# Fitting an antibody Fv to a KTSC domain

An exposed phenylalanine sits on a strand of the target, a KTSC domain-containing protein, with other aromatic side chains and several charged ones nearby. The binder facing it is an antibody Fv.

Target sequence: MPHVQSEAVAQIEYDAPSRTLFVRFTSGEWYSYFDVPPRVREAFEAAESKGRFFQEHIRDRYAYQGPLEVSA

Starting design: VH: EVQLVESGAEVKKPGSSVKVSCKASGGTFSDYIISWVRQAPGQGLEWMGRIIVRFRVTRYAQKFQGRVTITADESTSTAYMELSSLRSEDTAVYYCARQPFGYSSSGMDYWGQGTTVTVSS VL: QSALTQPASVSGSLGQSVTISCTGTSSDVGLMDYVSWYQQHPGKAPNLMIYDTNRASGVSNRFSGSKSGNTASLTISGLQAEDEADYYCSSYVSGGILVFGGGTKLTVL

Predicted complex (target, then binder):
Amino acid sequence: MPHVQSEAVAQIEYDAPSRTLFVRFTSGEWYSYFDVPPRVREAFEAAESKGRFFQEHIRDRYAYQGPLEVSA
Amino acid sequence: EVQLVESGAEVKKPGSSVKVSCKASGGTFSDYIISWVRQAPGQGLEWMGRIIVRFRVTRYAQKFQGRVTITADESTSTAYMELSSLRSEDTAVYYCARQPFGYSSSGMDYWGQGTTVTVSS
Amino acid sequence: QSALTQPASVSGSLGQSVTISCTGTSSDVGLMDYVSWYQQHPGKAPNLMIYDTNRASGVSNRFSGSKSGNTASLTISGLQAEDEADYYCSSYVSGGILVFGGGTKLTVL
């Protein structure tokens, strides 16, 4: 489970056809979240606090994989 | 000018494994999603799985789960598909195909030439 | 048993229009949102024609894609001999899994 002590979310990427959300945390680690609807991704992008949105709407709702091995 | 060039034809015995390579050029490999699609003689297209190269996230069709492994080597810009426990029904042409990773939607816009794998005793 | 159903064959005369259907049986949210169409001539790799409802780069405006409900359609106008080929639709199911329809053989009369 991707828990961090600080503001959790540094970056978001999304693959719309496969509905796969990618989240980089302030730790530098990436995680992928599966079957995330486009409307949830849009709300996440628009949220004033990405960390709070993640904890409330993403963390415990979607299957995930991580930490990912990301090049460069 | 994205190009995908696959490894040469293979003849295999039942029970063995095959590993097909797909070398990409003409773009940024880490931004690709590489799919593997096969086609048995006289049959339709069958999607096997894919890898999102940057994140090394894979997904496999249920039919191949446990027998297929898709990997990528960014230092050589090459994706691989390995299929184990081969049977005669695995005789097919195996294609790799690319789509760009990102928010925009795209289909598999560049395809390899296909690798013929024949499984016979 | 494909999640996408296509007719096995369609035919049309030179200069006419044909439409090939692709119907999803049931979907997770958005299954039919990213339907693509591929043309395949004998002995060749498939070629992307339509992604969602957009034409792929270099594809003639005689090819158009549309969708209504759980059915996507590829329409080819002004049929030419070169359009004779196999046509496949594809779409995503949940979990990032892609599926192809069974394919449609187009015969130009």

The structures and binding changes for every variant are computed, not measured. Numbering is sequential along each chain. Binder residues carry VH or VL, and all others belong to the target. Each variant is compared with the baseline, the best design so far.

## 1. VL Tyr34Leu and VL Gly96Ala

Would VL Tyr34Leu in CDR-L1, with VL Gly96Ala in CDR-L3, be considered an affinity-maturing change?

Result: No, predicted affinity stays about flat, and neither replacement is kept. Leucine retains the tyrosine's contact with Pro17 but loses Ala16, while alanine settles against Pro17 and Ser18. The pose shifts: VH Arg50 gains a salt bridge to Asp15, VL Asp33 loses one to Arg19, and VH Val57 leaves Phe34 and Leu68. These gains and losses may cancel.

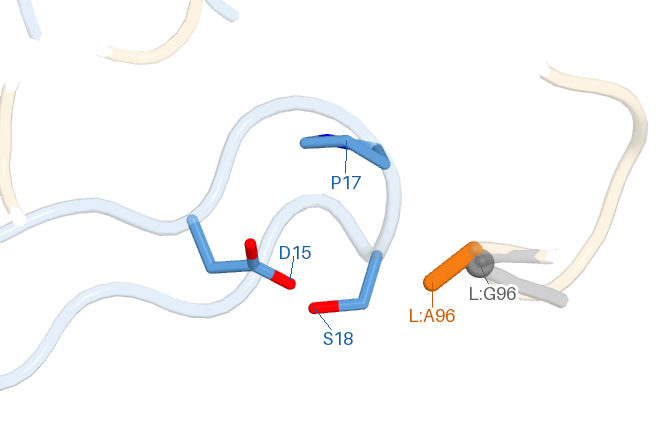
VL Gly96Ala near Asp15, Pro17 and Ser18, with the old binder overlaid on the new pose, the old side chain gray, the new one orange and target residues blue. In every panel, a dashed line is a polar contact in that particular model; some don't hold up in repeat predictions, and the text doesn't count them.

## 2. VL Gly96Ala

Does VL Gly96Ala alone damage binding to the target?

Result: It does; predicted binding suffers, and the baseline stands. Glycine only grazes Ser18 and Asp35, whereas alanine rests against Phe34, and VH Arg54 gains a salt bridge to Glu13. Added contacts do not explain the decline.

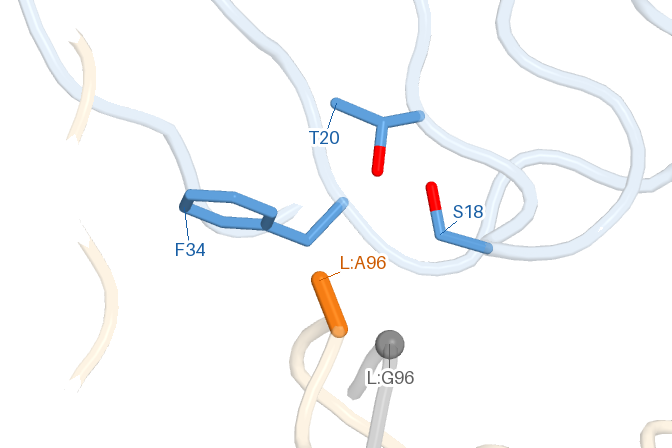
VL Gly96Ala beside Ser18, Thr20 and Phe34.

## 3. VL Tyr92Arg

Will the target be bound less tightly after VL Tyr92Arg in CDR-L3?

Result: Yes, less tightly in the prediction, so tyrosine stays. Its ring lies against Pro17 and Ser18. Arginine gives up Pro17 and forms a salt bridge to Asp35, but also approaches the positive Arg19. Losing the ring, perhaps along with charge repulsion, seems to outweigh the new bridge.

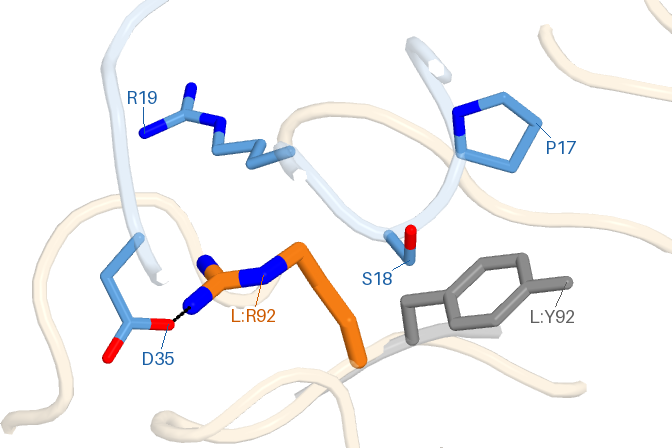
VL Tyr92Arg among Pro17, Ser18, Arg19 and Asp35.

## 4. VL Gly96Ser

How would VL Gly96Ser change the binder's engagement with the target?

Result: It leaves modelled engagement essentially unchanged and is not adopted. Where glycine makes little contact, serine hydrogen-bonds to Thr20 and the Ser18 backbone. Those bonds may repay a cost of adding a side chain here, which alanine's methyl group could not do.

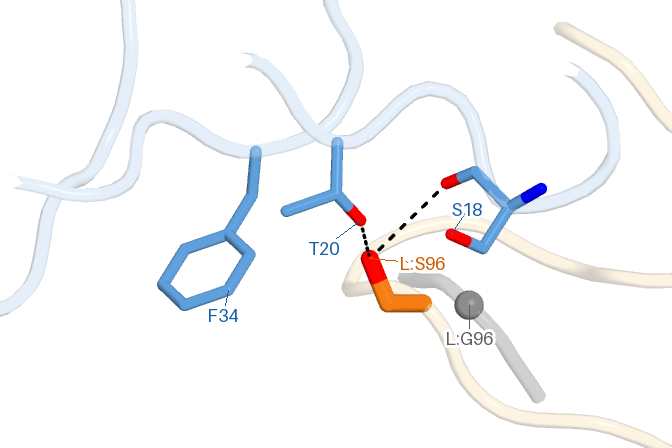
VL Gly96Ser beside Ser18, Thr20 and Phe34.

## 5. VH Arg54Pro

Does VH Arg54Pro in CDR-H2 strengthen or weaken the complex?

Result: It weakens the predicted complex, and arginine remains. Arginine only brushes Glu69, Val70 and Ser71, while proline makes a backbone hydrogen bond with Ser71. Elsewhere, VL Ser94 bonds to Asp35 and VL Tyr34 loses Ala16. The contacts offer no clear cause, though proline's rigidity may suit this loop poorly.

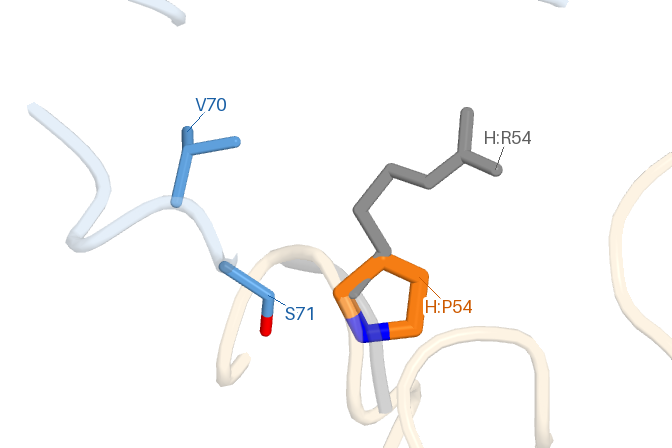
VH Arg54Pro next to Val70 and Ser71.

## 6. VH Ser30Asn and VL Val29Asp

After VH Ser30Asn in CDR-H1 and VL Val29Asp in CDR-L1, does the binder bind more or less avidly?

Result: More avidly, the prediction suggests, and this variant becomes the baseline. Neither old residue has a lasting target contact. Now asparagine hydrogen-bonds to the Ala72 backbone, and aspartate pairs with the oppositely charged Arg19 in place of VL Asp33. VH Arg50 also gains a salt bridge to Asp15. Because the replacements arrive together, neither can take the credit alone.

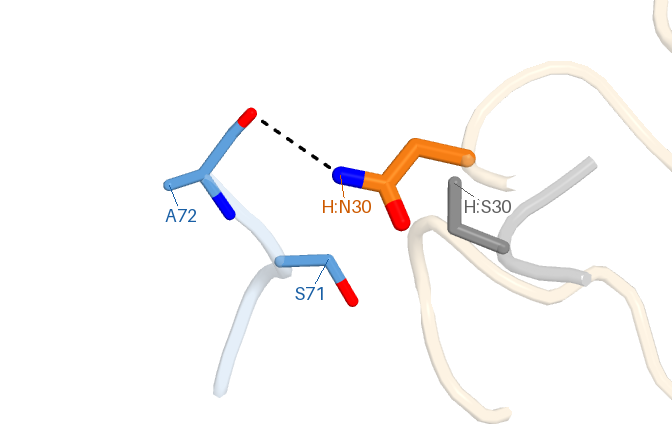
VH Ser30Asn near Ser71 and Ala72.

## 7. VH Ile52Val

Would VH Ile52Val in CDR-H2 count as affinity maturation?

Result: No, computed affinity stays roughly level, and isoleucine is retained. The shorter valine loses Asp15 but still meets Phe22, while VL Asp33 regains its bridge to Arg19. Either branched hydrophobic side chain appears adequate against the ring.

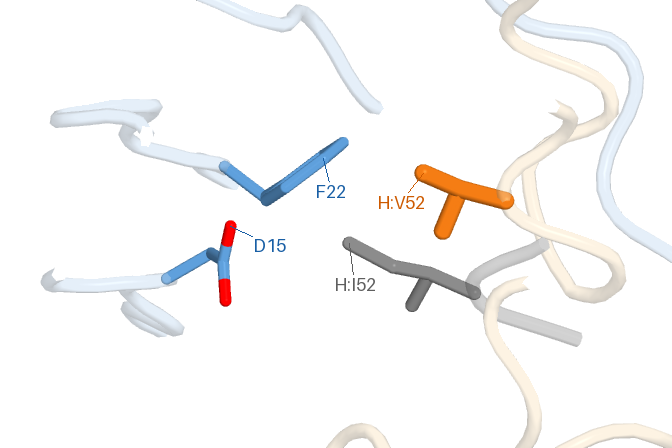
VH Ile52Val beside Asp15 and Phe22.

## 8. VL Gly96Ile

Does VL Gly96Ile harm binding?

Result: It does; predicted binding suffers badly, and the variant is dropped. In this baseline, glycine shares a backbone hydrogen bond with Pro17. Isoleucine holds no consistent contact, and VH Ile52, VH Val57 and VH Phe101 lose Asp15, Phe22 and Tyr14, respectively. A bulky, branched side chain probably cannot fit without disturbing the wider interface.

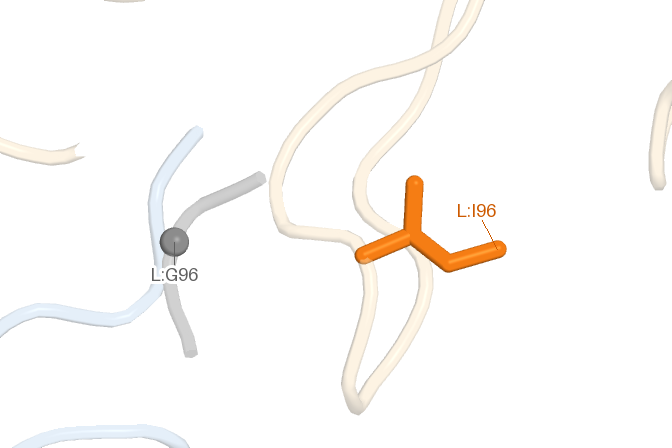
VL Gly96Ile, with the old binder overlaid on the new pose and no target residue near enough to draw.

## 9. VH Ser104Gly

Will the target be held less tightly after VH Ser104Gly in CDR-H3?

Result: No, about equally tightly as modelled, so serine stays. Neither residue keeps in contact with the target, which may be why removing the side chain matters little.

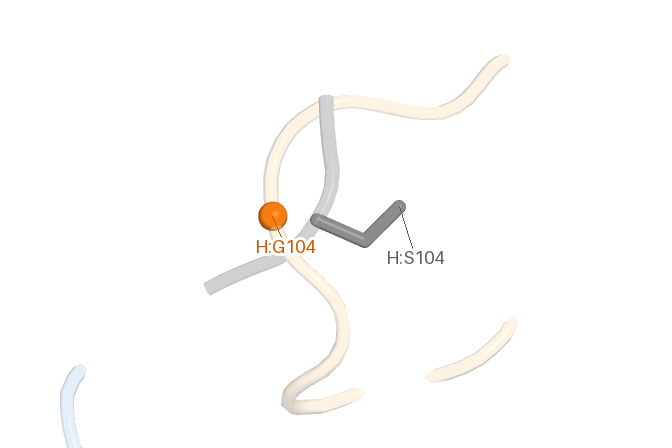
VH Ser104Gly, with no target residue close enough to show.

## 10. VH Phe55Gln and VL Gly95Asn

How would VH Phe55Gln in CDR-H2, with VL Gly95Asn in CDR-L3, change engagement?

Result: It greatly weakens predicted engagement, and both replacements are discarded. In the baseline, phenylalanine nestles among Phe22, Trp30, Leu68 and Val70, while glycine skims Pro17 and Ser18. The variant cannot be placed reliably, so its contacts are unknown. Polar glutamine is plausibly a poor match for that hydrophobic patch, but the asparagine could also be responsible.

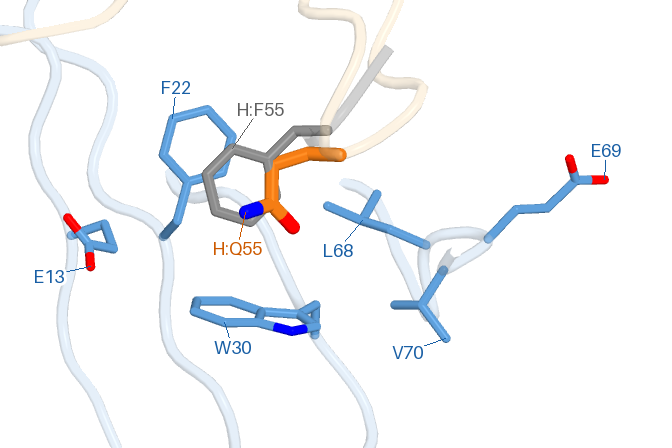
VH Phe55Gln with Glu13, Phe22, Trp30, Leu68, Glu69 and Val70.

## 11. VH Val57Leu

Does VH Val57Leu in CDR-H2 strengthen or weaken the complex?

Result: It does neither appreciably in the prediction, and valine remains. Leucine preserves the contact with Phe22 and also reaches Thr20. That extra reach seems to add little once the ring is covered.

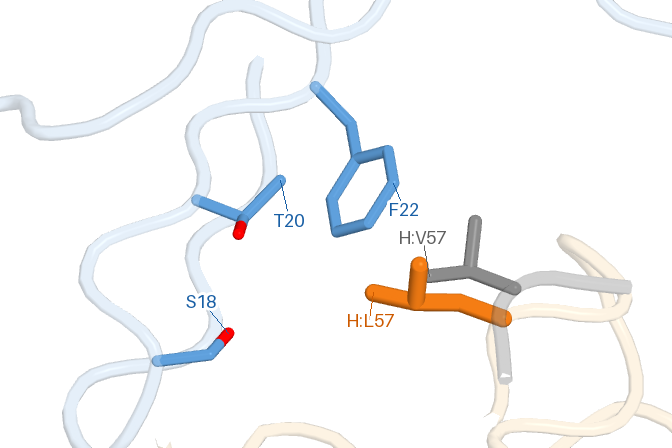
VH Val57Leu near Ser18, Thr20 and Phe22.

## 12. VL Tyr92Leu

After VL Tyr92Leu, is the target bound more or less avidly?

Result: Far less avidly, by prediction, so the baseline holds. Leucine touches Pro17, as tyrosine does, and adds Ser18, so local contacts do not explain the drop. Others rearrange, with VH Ile52 losing Asp15 and VH Phe101 losing Tyr14 despite gains elsewhere. A flat ring may position the binder in a way leucine cannot.

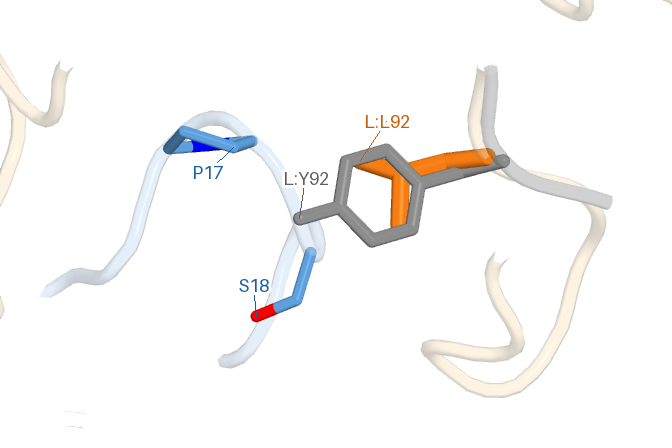
VL Tyr92Leu beside Pro17 and Ser18, with the old binder overlaid on the new pose.

## 13. VH Gln99Arg

Would VH Gln99Arg in CDR-H3 be considered an affinity-maturing change?

Result: Yes, it matures predicted affinity and joins the baseline. Glutamine has no persistent contact, but the longer, positive arginine forms a salt bridge to Asp15 and lies against Pro17. VH Arg50 gives up its own bridge to Asp15, while VL Asp33 pairs with Arg19 and VL Ser94 bonds to Asp35. The new arginine may be the better-placed partner for Asp15.

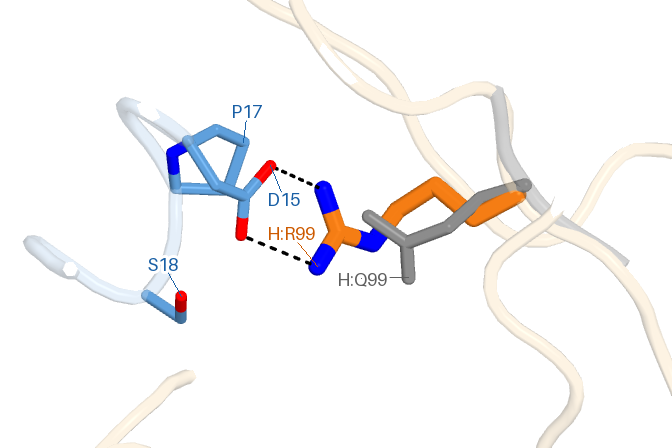
VH Gln99Arg near Asp15, Pro17 and Ser18, with the old binder overlaid on the new pose.

## 14. VL Tyr92Phe

Does VL Tyr92Phe damage binding?

Result: It doesn't; computed binding is about stable, and tyrosine is retained. Both rings contact Pro17 and Ser18. Set beside the arginine and leucine variants, this suggests that the aromatic ring matters and the hydroxyl is dispensable.

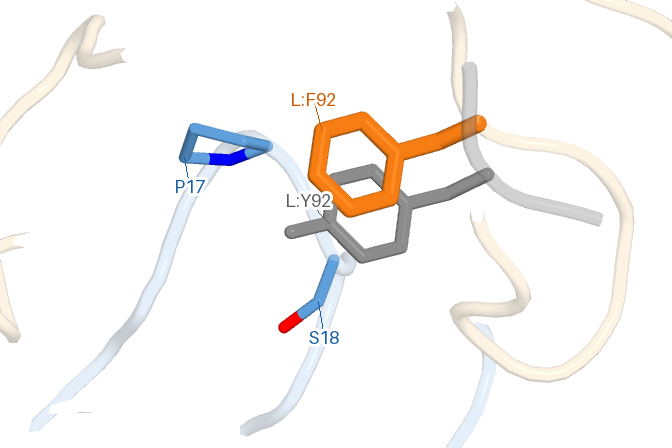
VL Tyr92Phe beside Pro17 and Ser18.

## 15. VL Gly30Arg

Will the target be bound less tightly after VL Gly30Arg in CDR-L1?

Result: No, more tightly according to the prediction, and the replacement is kept. Glycine hardly reaches Arg19, whereas arginine lies along it and forms a salt bridge to Asp35. VH Val57 also gains Phe34, and VH Tyr103 gains Tyr14 and Arg41. VL Tyr92Arg meets the same charged pair, but here no ring is sacrificed, and VL Asp29 and VL Asp33 may soften the repulsion from Arg19.

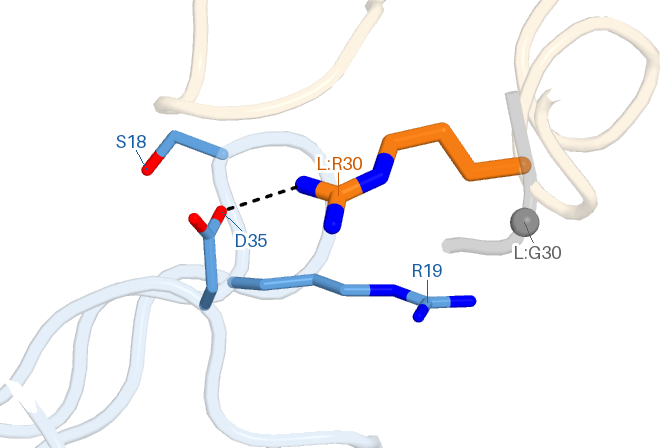
VL Gly30Arg among Ser18, Arg19 and Asp35.

## Which design comes out best?

The best design carries VH Ser30Asn, VH Gln99Arg, VL Val29Asp and VL Gly30Arg. Its predicted binding is far better than the starting design's, and its interface is modelled with confidence.

Final design: VH: EVQLVESGAEVKKPGSSVKVSCKASGGTFNDYIISWVRQAPGQGLEWMGRIIVRFRVTRYAQKFQGRVTITADESTSTAYMELSSLRSEDTAVYYCARRPFGYSSSGMDYWGQGTTVTVSS VL: QSALTQPASVSGSLGQSVTISCTGTSSDDRLMDYVSWYQQHPGKAPNLMIYDTNRASGVSNRFSGSKSGNTASLTISGLQAEDEADYYCSSYVSGGILVFGGGTKLTVL

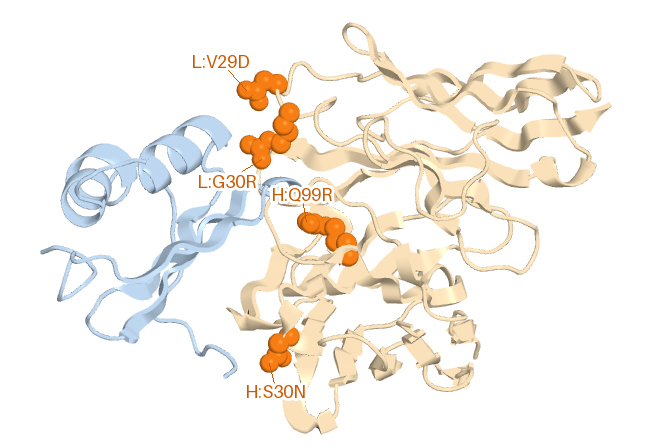
The whole final complex, with the target pale blue, the binder pale orange and side chains that differ from the start as orange spheres.

## What does this target want from a binder?

The predictions favor hydrophobic cover around Phe22. VH Phe55 spans that ring, Trp30, Leu68 and Val70, supported by aliphatic residues at VH 52 and VH 57, where modest size changes are tolerated. VH Phe101 also meets Phe22, and VH Tyr103 hydrogen-bonds to Arg41 and Glu45, though neither is tested by replacement.

Around this core, they favor complementary charges: arginine at VH 99 for Asp15, arginine at VL 30 for Asp35, and aspartates at VL 29 and VL 33 for Arg19. The gain with VL Asp29 is seen only together with VH Asn30. They also favor an aromatic ring at VL 92 against Pro17, and glycine or serine at VL 96.

The predictions argue against bulk at VL 96, where even alanine can hurt, against leucine or arginine at VL 92, against proline at VH 54, and against combining VH Phe55Gln with VL Gly95Asn.